The target is a 3D domain-containing protein from Verrucomicrobiae.

Target sequence: MAFYKPSERNRLVRTTAYTCSEDDHLQYGSQNATGTPLRYTERVRSAAADWAVYPVGTVFRIKGMQQLFVVDDYGSALTGTNTVDIYTPNKDYMAAWGRRNVELTVVQWGSYSRSAEILSKRTHYPHCAQMYTAINRMMSSASTASR

Starting binder: SDEFDDFESIEELLELAKFLFEEDEDEEIAEKVEKLLRKYRKKGFSLEEIAKFLILSFAFEDEMDEAFDDFNINDEEVREFAREFKEELKKILQ

This is the structural model for those sequences.
Amino acid sequence: MAFYKPSERNRLVRTTAYTCSEDDHLQYGSQNATGTPLRYTERVRSAAADWAVYPVGTVFRIKGMQQLFVVDDYGSALTGTNTVDIYTPNKDYMAAWGRRNVELTVVQWGSYSRSAEILSKRTHYPHCAQMYTAINRMMSSASTASR
Amino acid sequence: SDEFDDFESIEELLELAKFLFEEDEDEEIAEKVEKLLRKYRKKGFSLEEIAKFLILSFAFEDEMDEAFDDFNINDEEVREFAREFKEELKKILQ
């Protein structure tokens, strides 16, 4: 059984921001990769990442912000990187965030197995196939490393 | 697997609860929350599962059922415990 160490929860991470390609009308709602509406509340925001780095369901904090972030999305530009993309409700908020490095604290890691299950149905997309392969290698290695 | 003390891990969960619910100064509430966390630990839930219950209760209160898949909670008995945890926590915090 593998445990991550507390010191591995804190990291300096490059972040960007994204919004749905529609305008600010949330009634057309863009969905995240898990099939739920993208989240932006006073308590929680959606985030996109490479699920081999931050598996779906990963919850994290950004220093200086009160909201939690949940990884429930991905994107081809993020695949193969450690960059985390935070959801914003419109282009003005996205531009205000820009690109910045943040002190990110993982509150709880998500599920590699759930991530692989979702991605297994989407391997006709190259970035999903890439993440799927990487996750399977990590689950095999994590089983070995727990010895 | 033996690198972490369960006692310290419950303290991390309590800190998460205090952050989420902004109850830093109320020792009576903190004690009740800690007892709730230890209750579920005694029921056999891992620290990770209890953290999920806290996060679901805070961030997904009205949408908990829709969020279970995101948190890989598929067992209906575990889902019922999550709902019970939410209600017990609400009683403590009201």

Nothing here is measured: all structures and outcomes are computational predictions.

## Design 1: L16I, F58L

L16I with F58L is predicted to be neutral, so the starting binder remains the best design so far. Binder Ile16 touches target Val107 as leucine does. Binder position 58 exchanges packing against target Arg43 for a backbone hydrogen bond to it.

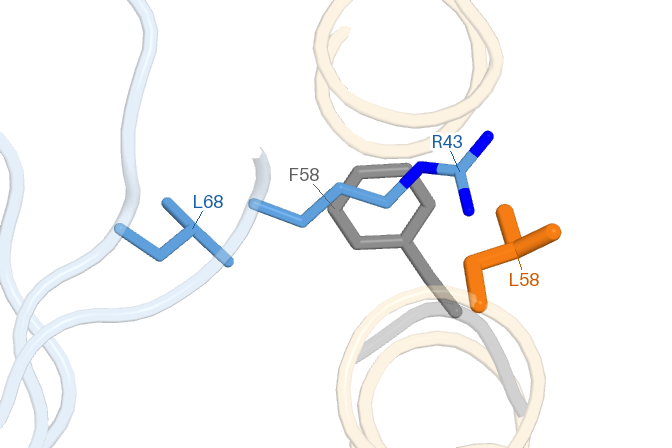
F58L near target Arg43 and Leu68, with the old side chain gray, the new one orange and target residues blue. Here and below, any dashes link polar atoms that lie close in one sampled model; some don't hold up in repeat predictions, and the text doesn't count them.

## Design 2: F4V, F58Q, F60Q

The combination of F4V, F58Q and F60Q underperforms in silico and is dropped. It removes binder rings that rest on target Phe3 and Tyr4, Arg43, and Arg39, respectively. Lost packing is a plausible cause, but the variant cannot be placed reliably on the target.

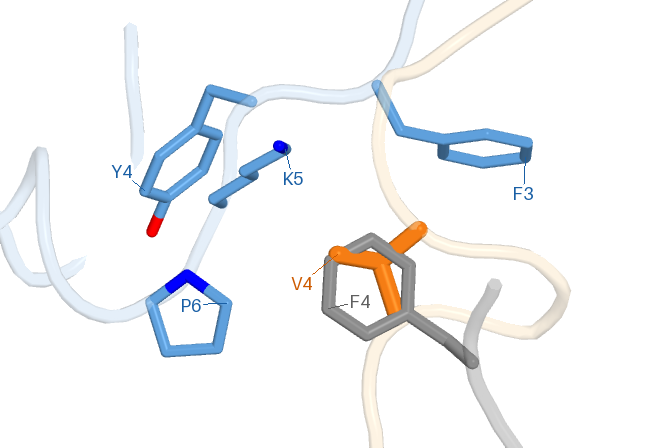
F4V overlaid on the earlier pose, near target Phe3 and Tyr4.

## Design 3: E48S, D70L

E48S and D70L are expected to enhance affinity greatly, and both are carried forward. In binder helix 4, Asp70 hydrogen-bonds to target Thr34 and pairs with Arg39, whereas Leu70 lies against target Gly57, Val70 and Asp72. Binder position 48 keeps its backbone hydrogen bond to target Gln108. Nonpolar packing by the leucine is therefore the likelier explanation, though neither mutation is tested alone.

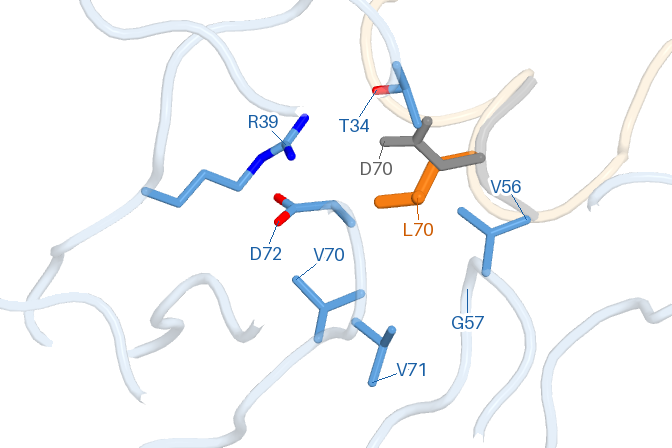
D70L among target Thr34, Arg39, Gly57, Val70 and Asp72.

## Design 4: A59P, L70M

With A59P and L70M, the modelled interaction gets much weaker, and neither is kept. No dependable pose emerges. Binder Ala59 sits in helix 3 against target Val44, where proline could distort the backbone. Methionine may also fit the leucine's site less well.

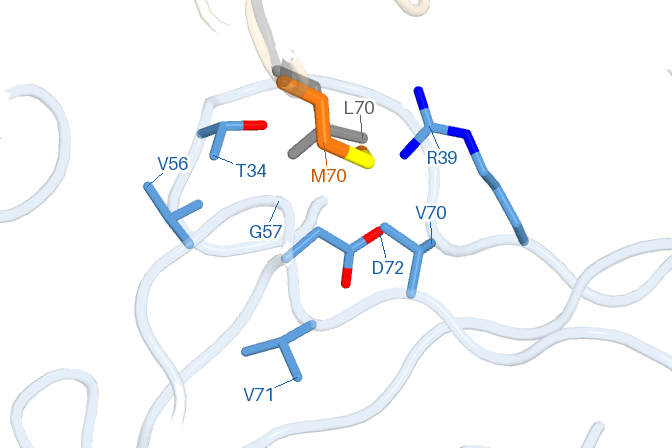
L70M overlaid on the earlier pose, near target Gly57, Val70 and Asp72.

## Design 5: D6L, L70F

D6L plus L70F is predicted to be strongly deleterious and is discarded. Binder Leu6 gives up a salt bridge to target Arg9 but packs along Arg9 and Val106 to Trp109. Binder Phe70 leaves target Val70 and reaches Thr34 and Val56, which may mean that the ring is too bulky to sit as leucine does.

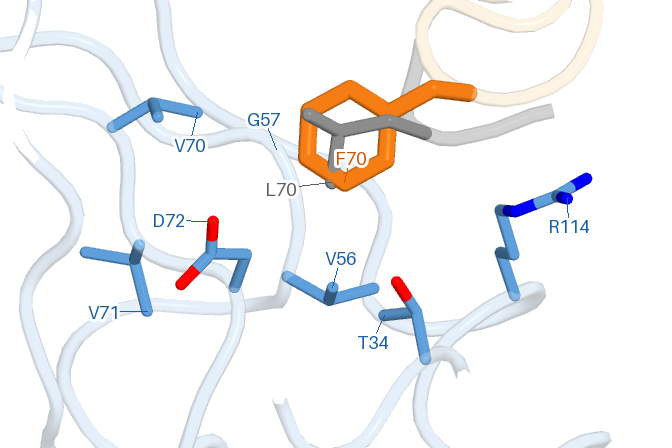
L70F beside target Thr34, Val56, Gly57 and Val70.

## Design 6: E3Y, F19G, L20M

E3Y, F19G and L20M together underperform by a wide margin in silico and are set aside. The binder adopts a different pose, with its Tyr3 on target Thr105 and Val107 and its Met20 still on target Leu68. Binder Gly19 loses the packing against target Arg61 and may destabilize helix 1.

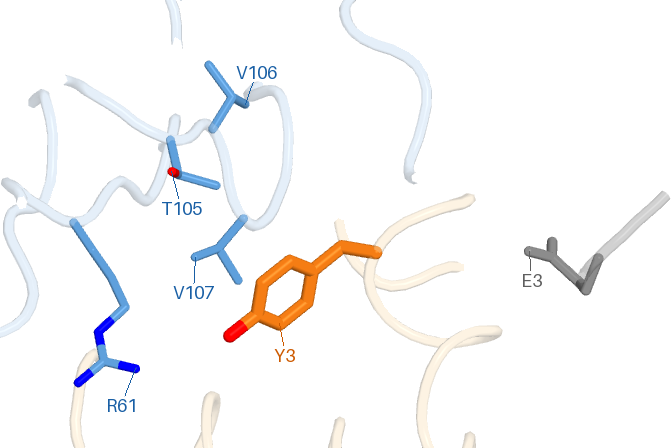
E3Y near target Thr105 and Val107, with the old binder overlaid on the new pose.

## Design 7: D6I, F21Y, F58Y

D6I, F21Y and F58Y are predicted to be beneficial as a set, and all join the best design so far. Binder Ile6 trades the salt bridge to target Arg9 for packing against Arg9 and Val106 to Trp109. Binder Tyr21 only grazes target Arg43, and Tyr58 repeats the phenylalanine's contacts with target Arg43 and Leu68. The broader nonpolar contact at position 6 is the probable contributor. Leucine makes the same contacts in design 5, where L70F may mask a benefit.

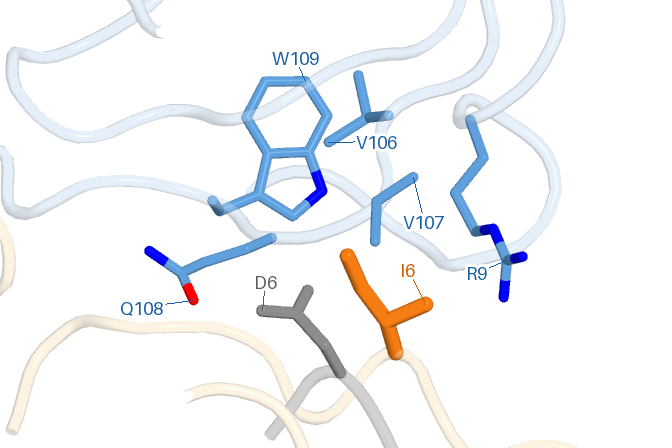
D6I beside target Arg9 and Val106 to Trp109.

## Design 8: I55F, E61Q

I55F with E61Q is expected to reduce affinity and is not retained. In binder helix 3, Phe55 keeps the contacts with target Val59, Leu68 and Gln108 and adds Val107. Binder Gln61 replaces a salt bridge to target Arg43 with a hydrogen bond and packing. Either the added bulk or the lost charge could be responsible.

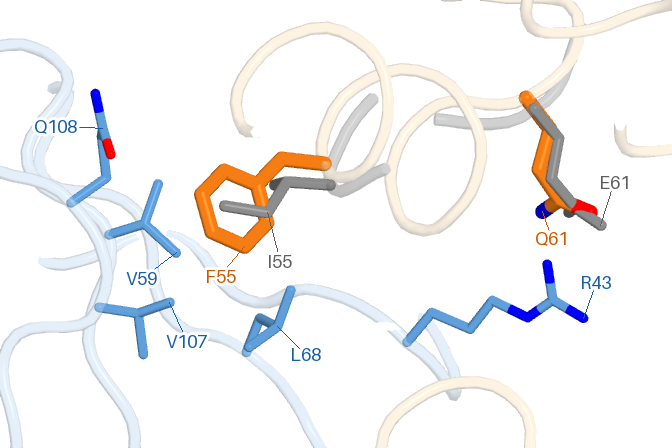
I55F and E61Q near target Arg43, Val59, Leu68 and Gln108.

## Design 9: D5S, L70F

D5S and L70F are predicted to be highly damaging together, so design 7 stands. Binder position 5 has no lasting target contact before or after. Binder Phe70 adds target Thr34 and Val56, while binder Ile6 loses target Val106, Gln108 and Trp109. Accommodating the ring may cost packing elsewhere.

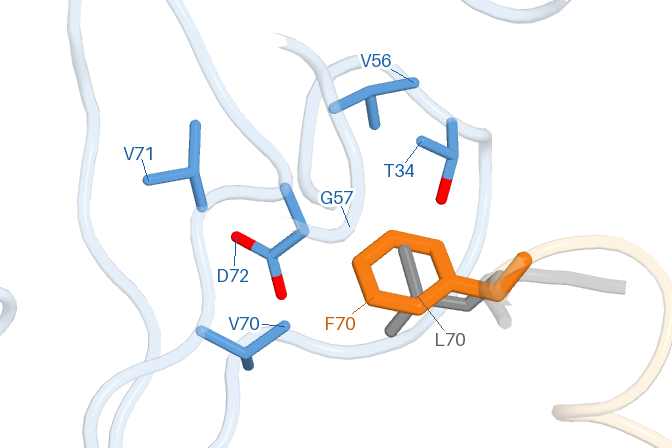
L70F among target Thr34, Val56, Val70 and Asp72.

## Design 10: I55F, E61D

The modelled interaction gets weaker with I55F and E61D, and both are dropped. Binder Phe55 again reaches target Val107. Binder Asp61 keeps the charge but loses the salt bridge to target Arg43, presumably because it is shorter. As in design 8, the two effects cannot be separated.

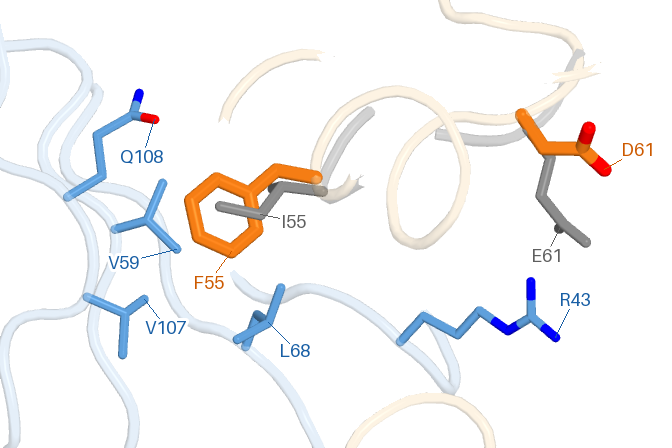
I55F and E61D near target Arg43, Val59 and Val107.

## Design 11: I6L, F19L

I6L and F19L are predicted to be tolerated, without a gain, and are not adopted. Binder Leu6 covers the same target patch as isoleucine, plus Pro6. Binder Leu19 stays against target Arg61 but loses Gln66, suggesting that a ring is dispensable here.

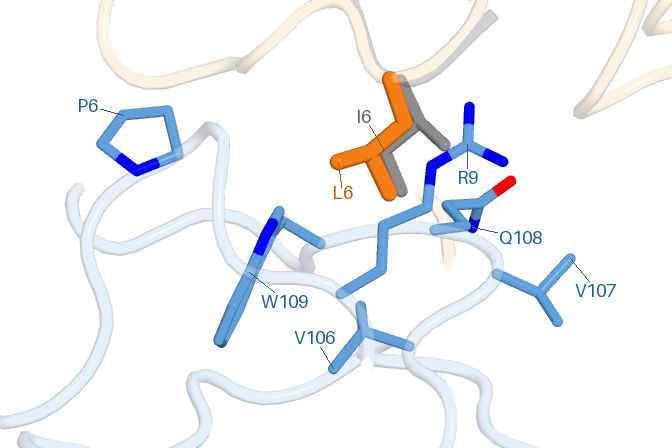
I6L beside target Pro6, Arg9 and Val106 to Trp109.

## Design 12: F7Y, F19D

With F7Y and F19D, the binder outperforms design 7 in silico and becomes the best design so far. Binder Phe7 only brushes target Val107, whereas Tyr7, with its added hydroxyl, hydrogen-bonds to that residue's backbone. In binder helix 1, Asp19 replaces contacts with target Arg61 and Gln66 by a salt bridge to Arg61. Either new polar contact, or both, may explain the gain.

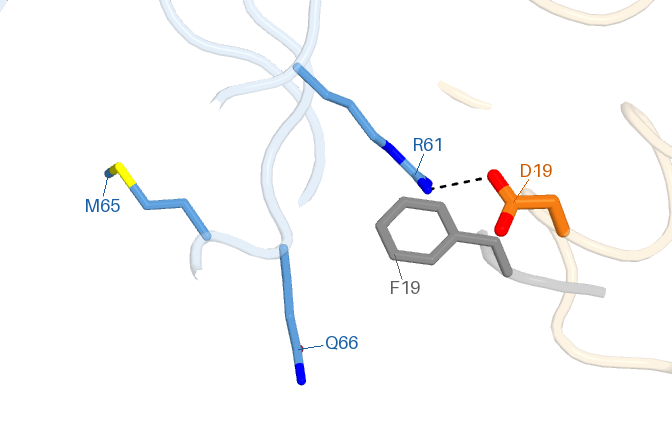
F19D near target Arg61, Met65 and Gln66.

## Design 13: Y7V, D69L

Y7V plus D69L is predicted to be deleterious and is discarded. Binder Val7 cannot make the tyrosine's hydrogen bond to target Val107. In binder helix 4, Leu69 has only a backbone hydrogen bond to target Arg114 in place of a salt bridge. Both losses could matter.

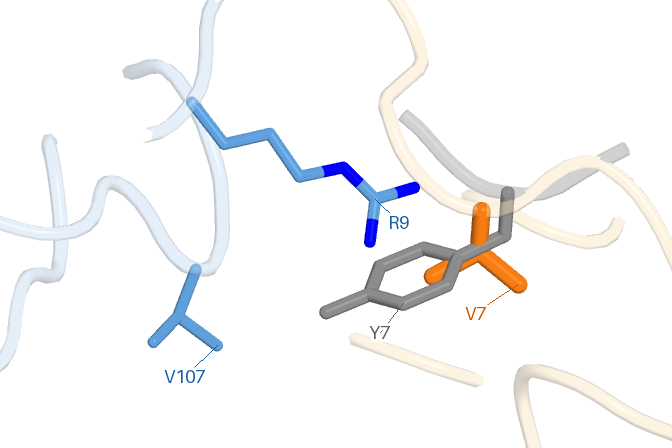
Y7V near target Arg9 and Val107.

## Design 14: E3Y, F4V

E3Y and F4V leave the modelled interaction essentially unchanged and are not kept. Binder position 3 loses target Ser111. Binder Phe4 rests on target Phe3, Trp109 and Tyr112, while Val4 scarcely reaches Trp109. The contacts do not explain why these losses cost so little.

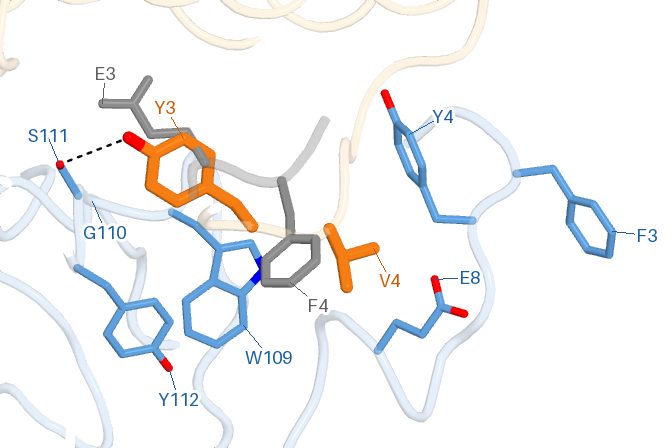
F4V and E3Y near target Phe3, Trp109, Ser111 and Tyr112.

## Design 15: F4D, L70F

Together, F4D and L70F are expected to reduce affinity, so design 12 stands. Binder Asp4 loses most of the ring's packing, and binder Phe70 shifts from target Gly57 and Asp72 toward Arg39. Since design 14 tolerates losing the ring at position 4, suspicion falls on L70F or on the new charge.

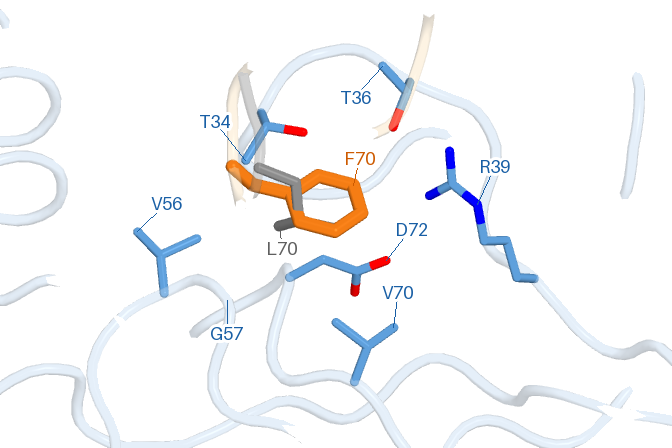
L70F among target Arg39, Gly57, Val70 and Asp72.

## Design 16: I6L, L70F

The pairing of I6L and L70F underperforms in silico and is dropped. Binder Leu6 keeps its patch apart from target Val107. Binder Phe70 exchanges target Gly57 and Asp72 for Thr34 and Arg39. With I6L tolerated in design 11, the phenylalanine is the likelier cause.

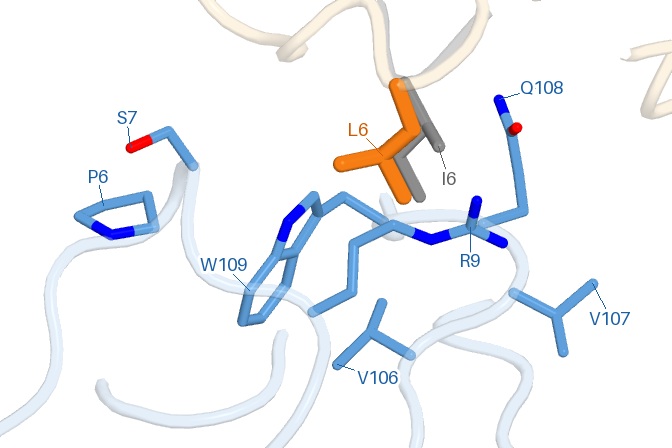
I6L beside target Arg9, Val106, Val107 and Trp109.

## Design 17: Y58F, A59F

Y58F with A59F is predicted to be severely damaging, and neither is retained. Binder Phe59 spreads beyond target Val44 onto Arg43 and Leu68, while binder position 58 stops packing on those two residues. The salt bridge from binder Glu61 to target Arg43 also disappears. Phe58 makes that packing in design 3, so crowding by the large residue at 59 is the more plausible problem.

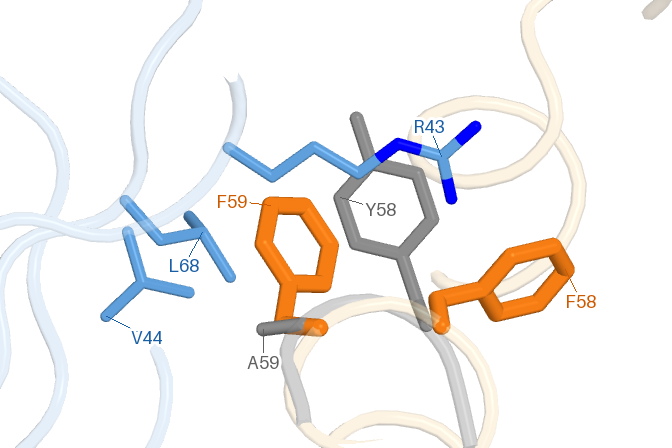
A59F and Y58F near target Arg43, Val44 and Leu68.

## Design 18: D2L, I6V

D2L and I6V are predicted to be neutral together and are not carried forward. Binder position 2 trades hydrogen bonds with target Ser111, Tyr112 and Ser113 for packing on Tyr112, Met138 and Met139. The smaller binder Val6 only skims the isoleucine's patch. New packing may offset these losses.

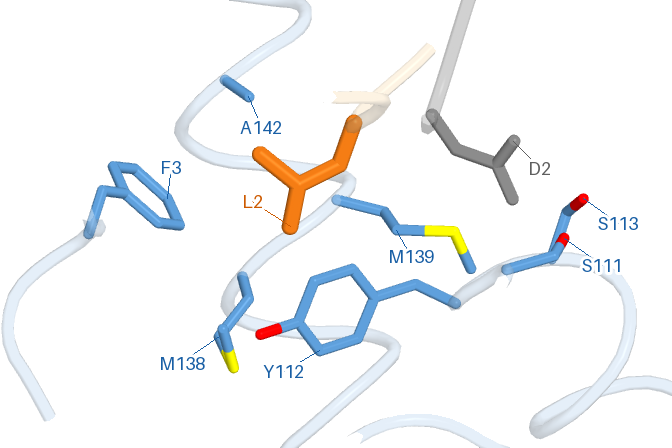
D2L near target Ser111, Tyr112, Ser113, Met138 and Met139.

## Overall best design

Design 12 is the best of the series and far outperforms the starting binder in silico. It carries D6I, F7Y, F19D, F21Y, E48S, F58Y and D70L, and its interface is predicted with confidence.

Final binder: SDEFDIYESIEELLELAKDLYEEDEDEEIAEKVEKLLRKYRKKGFSLSEIAKFLILSYAFEDEMDEAFDLFNINDEEVREFAREFKEELKKILQ

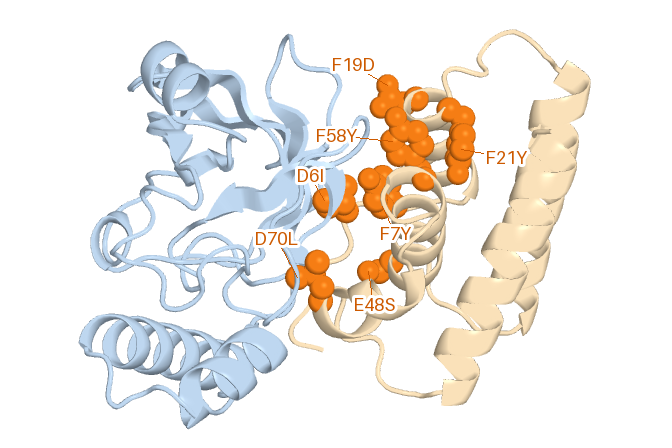
The final complex, with the target pale blue, the binder pale orange and side chains that differ from the start as orange spheres.

## What this target wants from a binder

The predictions favor medium-sized aliphatic side chains at two binder positions: leucine at 70, against target Gly57, Val70 and Asp72, and isoleucine or leucine at 6, along target Arg9 and Val106 to Trp109. In binder helix 3, they favor keeping Ile55 on target Val59 and a small Ala59 on target Val44, while position 58 appears to accept tyrosine, phenylalanine or leucine.

Around this packing, they favor acidic partners for the target's arginines: binder Asp19 for Arg61, Glu61 for Arg43 and Asp69 for Arg114. Binder Tyr7 adds a hydrogen bond to the backbone of target Val107.

The predictions argue most consistently against phenylalanine at binder position 70, even when it touches more of the target. They also disfavor designs with phenylalanine at 55 or 59, proline at 59, glycine at 19, or simultaneous loss of the rings at 4, 58 and 60. Every design combines mutations, so these single-position preferences remain inferences.